User: The target is an RsiV family protein from Pseudomonas aeruginosa: MKTKEEPVVKNISADTPLPRLIIQERKETKPNPNDPKWTVEIDIEYVQLRNLGNMGVQKLINDALVADAGADKEYEAENWHYRVGSHTIKGDLLSIVSYGTYYGHGAGGAGNVITSTNLNLKTGGRVEFKDLFKSGYAETLNKLVLAELKKNGYGEFFQGLEEDQCYFFDGNYLSLCFDEYEVAPGAAGAVTVELPLSSIRSLISLNGPLAYAI

The starting design is a 93-residue minibinder: SADPLRVYLIKDDLPLAKLILTREDGRVRVRVRAPDGTRTLSVPADDLSPEEAARVVRRTIERFDLDPDLAPARDRRGRQFVFTAAELHGRNR

This is the structural model for those sequences.
């Protein structure tokens, strides 16, 4: 039976190759500086990487994960809840999606966000959406995404994917994430579109972090 | 040099245009994504403070003759990019 010397590791299966992913949490409550009768509640989950052979790359990745989650920021008057969703390794790609809500007392409004972090495990560098694919990919992906958006009545607001589009991988799907008001009215919140990997496999770059994983 | 700032312009809760603002040394480049296509504008600007961002967006609306009733929504990263319709359209505050 393991003792307290081993870390508690969330969401890692026995079949997960080294390296390993763990979830950390920053949780705090403090008086609101603008009105001490109210509190500021911060509850942020974020991923950290362990057991990567290259410790320099591991540090780059872990620093980016902290920054992307906002776990190292000061929050003056807004409540912030941030939860890790999918967090996985596919080939050389670390792919993470997170979901957050924030609001301030007496301020203009609550927000909902979907964010992602996609990092190359060999370099620690960010993997932009466009860099996943062969040149000329956008026409095909735009058609697939438009078709999915039309199923939910949002087709008329789609203006095409961005080269730095928010995305993540989960299971056999590529998911594209859109901000509140990006492709749908505010009532819909932030929107995600799933594309089966089978529908996009031919578009994947042979020179990227997914070359041998799809 | 920083992540782009995204401004979603809305009317009647409908997203009618997406503006992508990128700081470039002494300038802000604006990509406008709208149903009639994509346009680009470069505006002299020192930063993307709320006041400067509002001015850049106002210039963009004027340059491309976008709907004068458009109002901004929040940016993608959850930061409040808040200016009023009056500020956007050049009224005194």

Where do they meet?

Reply: The binder's strands lie against target loops rich in acidic residues. Binder R6, K18, R31 and R33 form salt bridges among target E162, D164 and E182, while binder Y8, I10, D13, P15 and A73 gather around target Y181. These structures, and the effect of each mutation, are inferred by computation rather than measured.

User: Take P35S as the first step. Would that variant lose grip on the target?

Reply: No, its predicted grip stays about the same. The binder's loop proline only grazes target Q159, as does serine, so there seems little to gain or lose. The pose shifts, but the starting design remains the current lead.

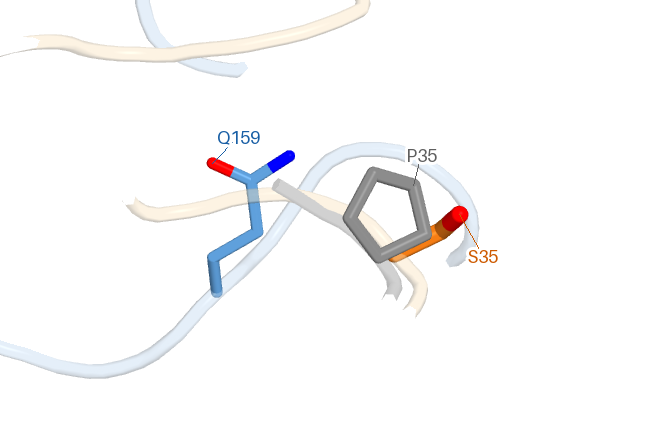
P35S near target Q159, with the old side chain in gray, the new one in orange and target residues in blue. Throughout, dashed lines are the polar contacts of just the one model drawn; only those that persist from model to model count as bonds in the text.

User: Does Y8F make the binder less effective?

Reply: Yes, it is predicted to bind less well. Y8, on the binder's first strand, packs against target D179, Y181 and E182 and hydrogen-bonds to D179 and E182. Phenylalanine keeps the packing but loses that hydrogen bonding, which suggests the hydroxyl matters among these acids. The pose also moves, and binder R6 trades target D164 for D179.

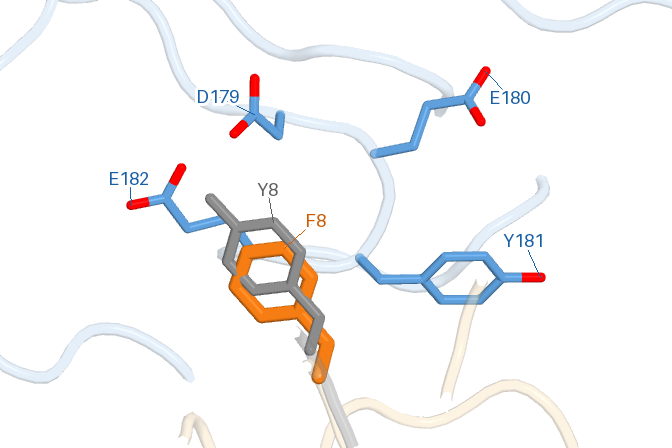
Y8F with target D179, Y181 and E182.

User: What's the likely effect of R33W?

Reply: A predicted loss in binding. R33, on the binder's third strand, lies against target Q159, hydrogen-bonds to its backbone and forms a salt bridge with E162. Tryptophan preserves the Q159 contacts but cannot form the bridge. In the shifted pose, binder R31 also loses E162, and R6 picking it up apparently does not compensate.

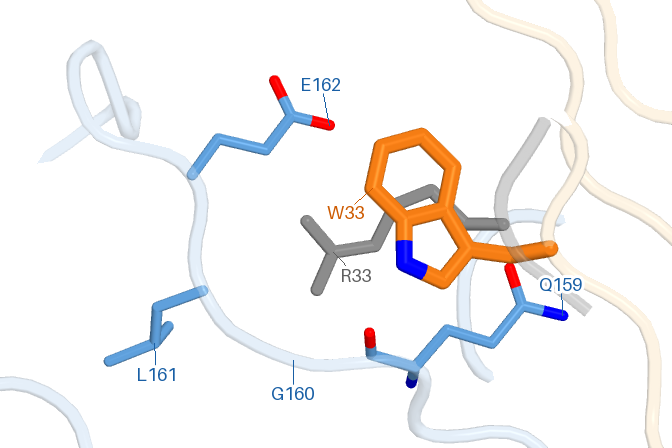
R33W with target Q159 and E162.

User: Would a K18M variant lose grip?

Reply: Yes, its modelled grip loosens. K18, on the binder's second strand, rests against target E162 and E182 and forms salt bridges with them. Methionine is similarly long but uncharged, and merely brushes E162 as the pose shifts. A spot between glutamates appears to need the positive charge.

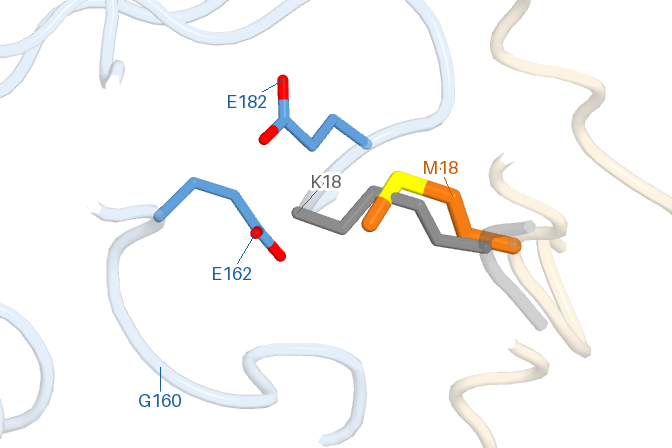
K18M with target E162 and E182.

User: Does P35K leave the binder less effective?

Reply: No, it is predicted to be about equally effective. The pose moves, but lysine, like proline and serine, only skims target Q159. Extra charge probably achieves little without an acidic partner, and the current lead is unchanged.

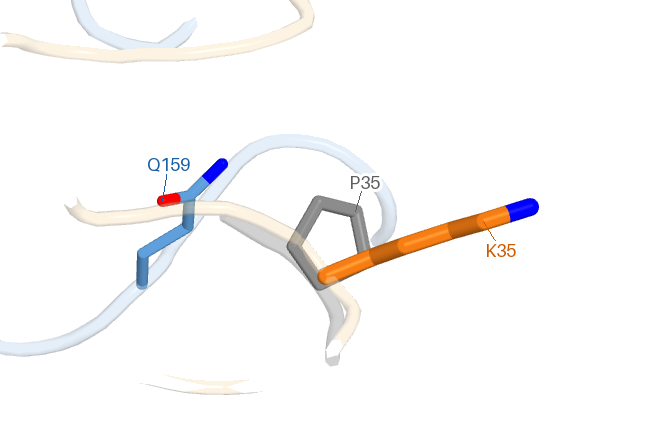
P35K near target Q159.

User: What should I expect from R76D?

Reply: No real change in binding is expected. In this design, the binder's loop residue R76 makes only glancing contact with target V113, and aspartate finds no lasting partner in the shifted pose. Reversing the charge presumably costs little because the arginine is hardly engaged. The mutation is not kept.

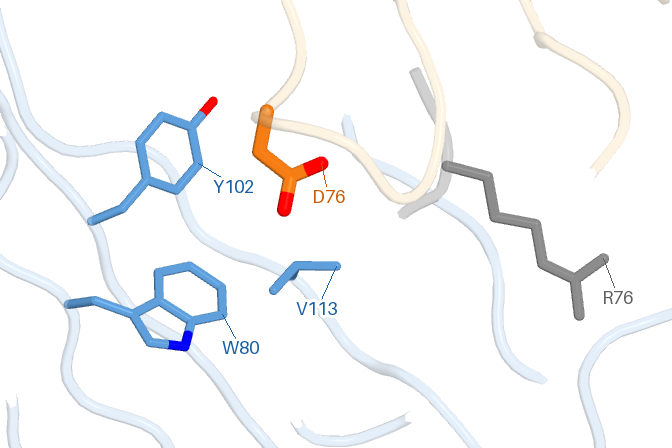
R76D with target W80, Y102 and V113, the old binder laid onto the new pose.

User: Would D13S weaken the grip?

Reply: Yes, the grip is expected to loosen. From a binder loop, D13 packs against target Y181 and hydrogen-bonds to it and to the backbone of G186. The pose shifts, and serine only brushes Y181, P185 and G186. It may be too short to stand in for the carboxylate.

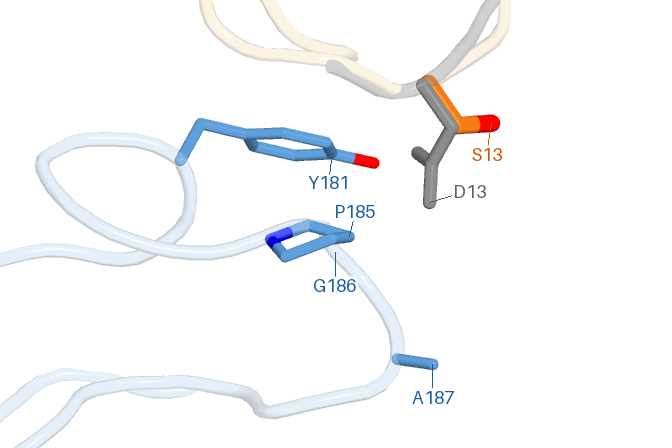
D13S with target Y181, P185 and G186.

User: Does R33Q make binding less effective?

Reply: Yes, less effective in the prediction. Glutamine sits only lightly against target Q159 and E162, giving up arginine's backbone hydrogen bond and salt bridge. Since tryptophan also loses the bridge and also fares worse, the charge pairing with E162 is the likeliest common cause.

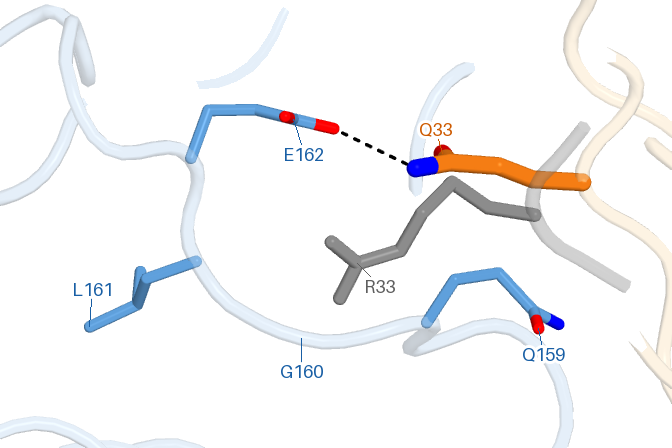
R33Q with target Q159 and E162.

User: What's the likely effect of I20E?

Reply: Binding is predicted to weaken. I20, on the binder's second strand, packs against target E162. Glutamate replaces that contact with a negative charge close to another, and the pose shifts. Repulsion is a plausible explanation.

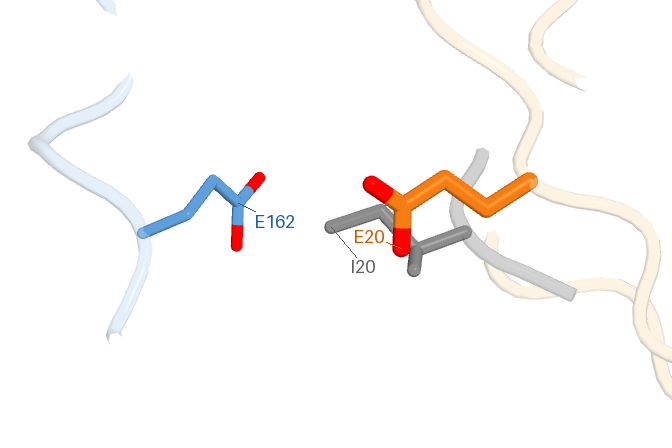
I20E beside target E162.

User: If P15M were made, would it lose grip?

Reply: Yes, its predicted grip loosens greatly. P15, also on the binder's second strand, nestles against target F157, Y181 and A184. Methionine contacts Y181 and E182 instead, while binder Y8 loses its packing on Y181 and binder D13 its hydrogen bond to it. The compact ring seems to fit where a longer chain unsettles its neighbours.

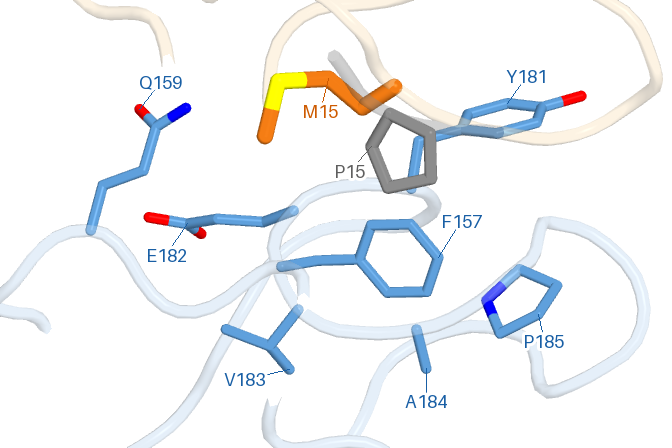
P15M with target F157, Y181, E182 and A184.

User: Does L70R render the binder less effective?

Reply: No, it is predicted to be more effective. Leucine, on the binder's fifth strand, has no consistent target contact, whereas arginine hydrogen-bonds to target Y181. The pose shifts, and binder R74 gains a salt bridge with target D179, although some contacts go, including binder A73 on Y181 and binder D13 with the G186 backbone. The gain may reflect the new seating as well as the new hydrogen bond. The L70R variant becomes the current lead.

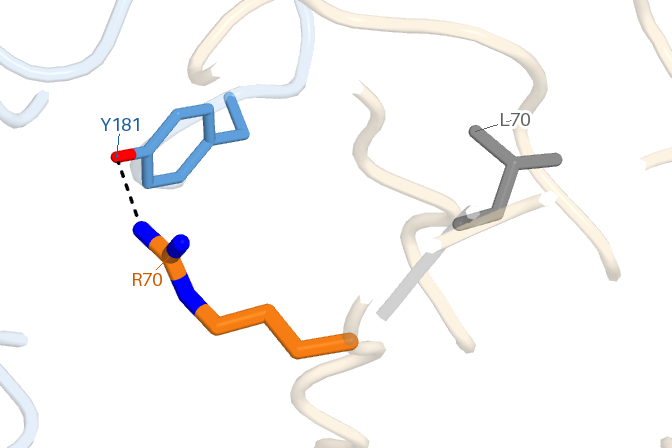
L70R with target Y181, the old binder laid onto the new pose.

User: What does P72R do on top of that?

Reply: It brings a predicted gain in binding. Proline, on the same binder strand, makes no stable contact with the target. Arginine forms a salt bridge with target E180 and lies against Y181, so its reach and charge appear to suit this acidic loop. P72R joins L70R in the current lead.

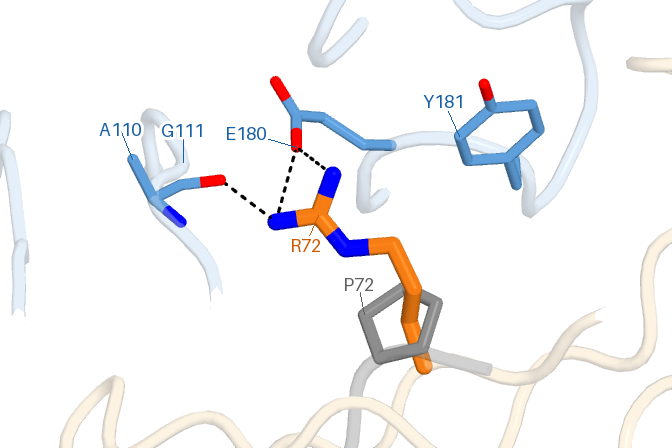
P72R with target E180 and Y181.

User: Would adding G78H cost any grip?

Reply: No, the computed grip tightens. Glycine, on the binder's sixth strand, scarcely meets target V113 and T115. Histidine packs against target W80 and Y82 and hydrogen-bonds to the backbone of D68, and a polar ring plausibly suits that mix of partners. Nearby, binder R76 gains a hydrogen bond to the target's D164 backbone, and the backbone of binder R77 gains one to target K73. G78H is carried into the current lead.

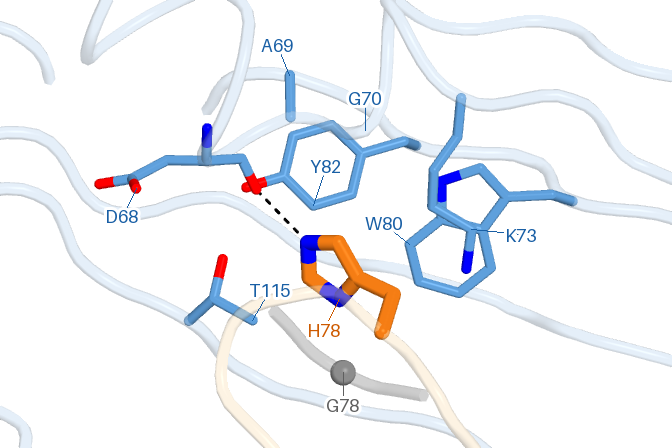
G78H with target D68, W80 and Y82.

User: Is the binder less effective with R76F?

Reply: Yes, predicted binding falls. In the current lead, binder R76 forms a salt bridge with target D164 as well as the backbone hydrogen bond. Phenylalanine holds no steady contact, and binder R72 and R77 lose hydrogen bonds to target Y102 and K73, respectively. The contrast with R76D suggests that this arginine matters only once it has a partner.

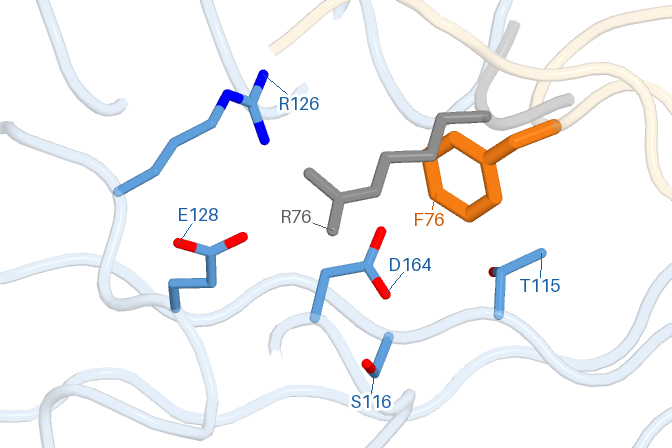
R76F with target T115 and D164.

User: What's the likely effect of P15R?

Reply: A loss in binding is expected. Arginine hydrogen-bonds to target Q159 and the E182 backbone, and packs against Y181 and E182, but gives up proline's contacts with F157 and A184. Binder D13 also stops packing on Y181. As with methionine, a long side chain seems a poor replacement for the snug ring.

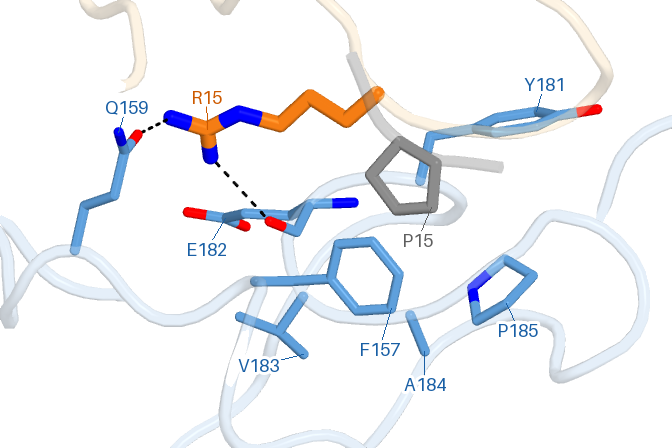
P15R with target F157, Q159, Y181, E182 and A184.

User: Would an A34Y variant lose grip?

Reply: No, its predicted grip is about the same. In this binder loop, tyrosine only grazes target Q159, just as alanine does. Binder K18 gains contact with Q159 and binder P35 with target F157, but these bring no clear benefit, and the current lead stands.

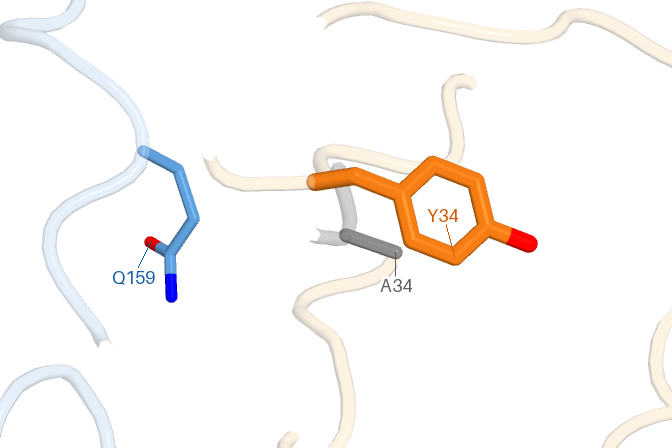
A34Y near target Q159.

User: Which design comes out best overall?

Reply: The one carrying L70R, P72R and G78H. It is predicted to bind far better than the start, and its modelled interface is a confident one. Its sequence is: SADPLRVYLIKDDLPLAKLILTREDGRVRVRVRAPDGTRTLSVPADDLSPEEAARVVRRTIERFDLDPDRARARDRRHRQFVFTAAELHGRNR

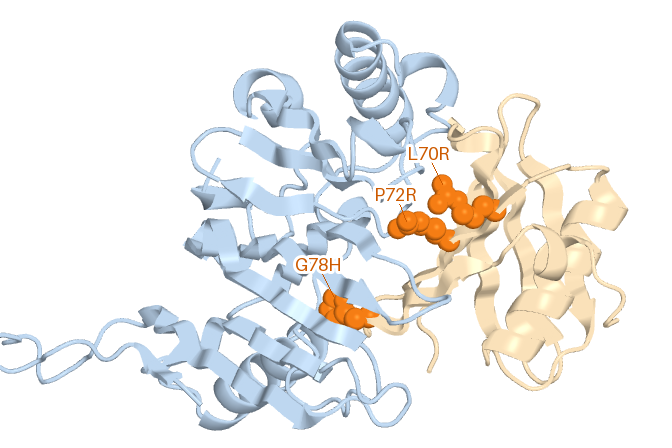
The final complex, with the target in pale blue, the binder in pale orange and the side chains that differ from the start as orange spheres.

User: So what does this target want from a binder?

Reply: The predictions favor positive side chains placed where they reach the target's acids: binder K18 between E162 and E182, R33 at E162, R72 at E180, and R76 once it meets D164. Binder R6, R31 and R74 add salt bridges too, though none is tested by mutation.

Around target Y181, they favor a compact proline at binder position 15, a tyrosine with its hydroxyl at 8, and hydrogen bonding from aspartate at 13 and arginine at 70. Histidine at binder position 78 extends the interface to target W80 and Y82.

They disfavor removing paired charges or hydrogen-bonding groups, placing an acid at binder position 20 beside target E162, and putting a long side chain at 15. Binder positions 34 and 35 tolerate the mutations tried but offer no predicted gain.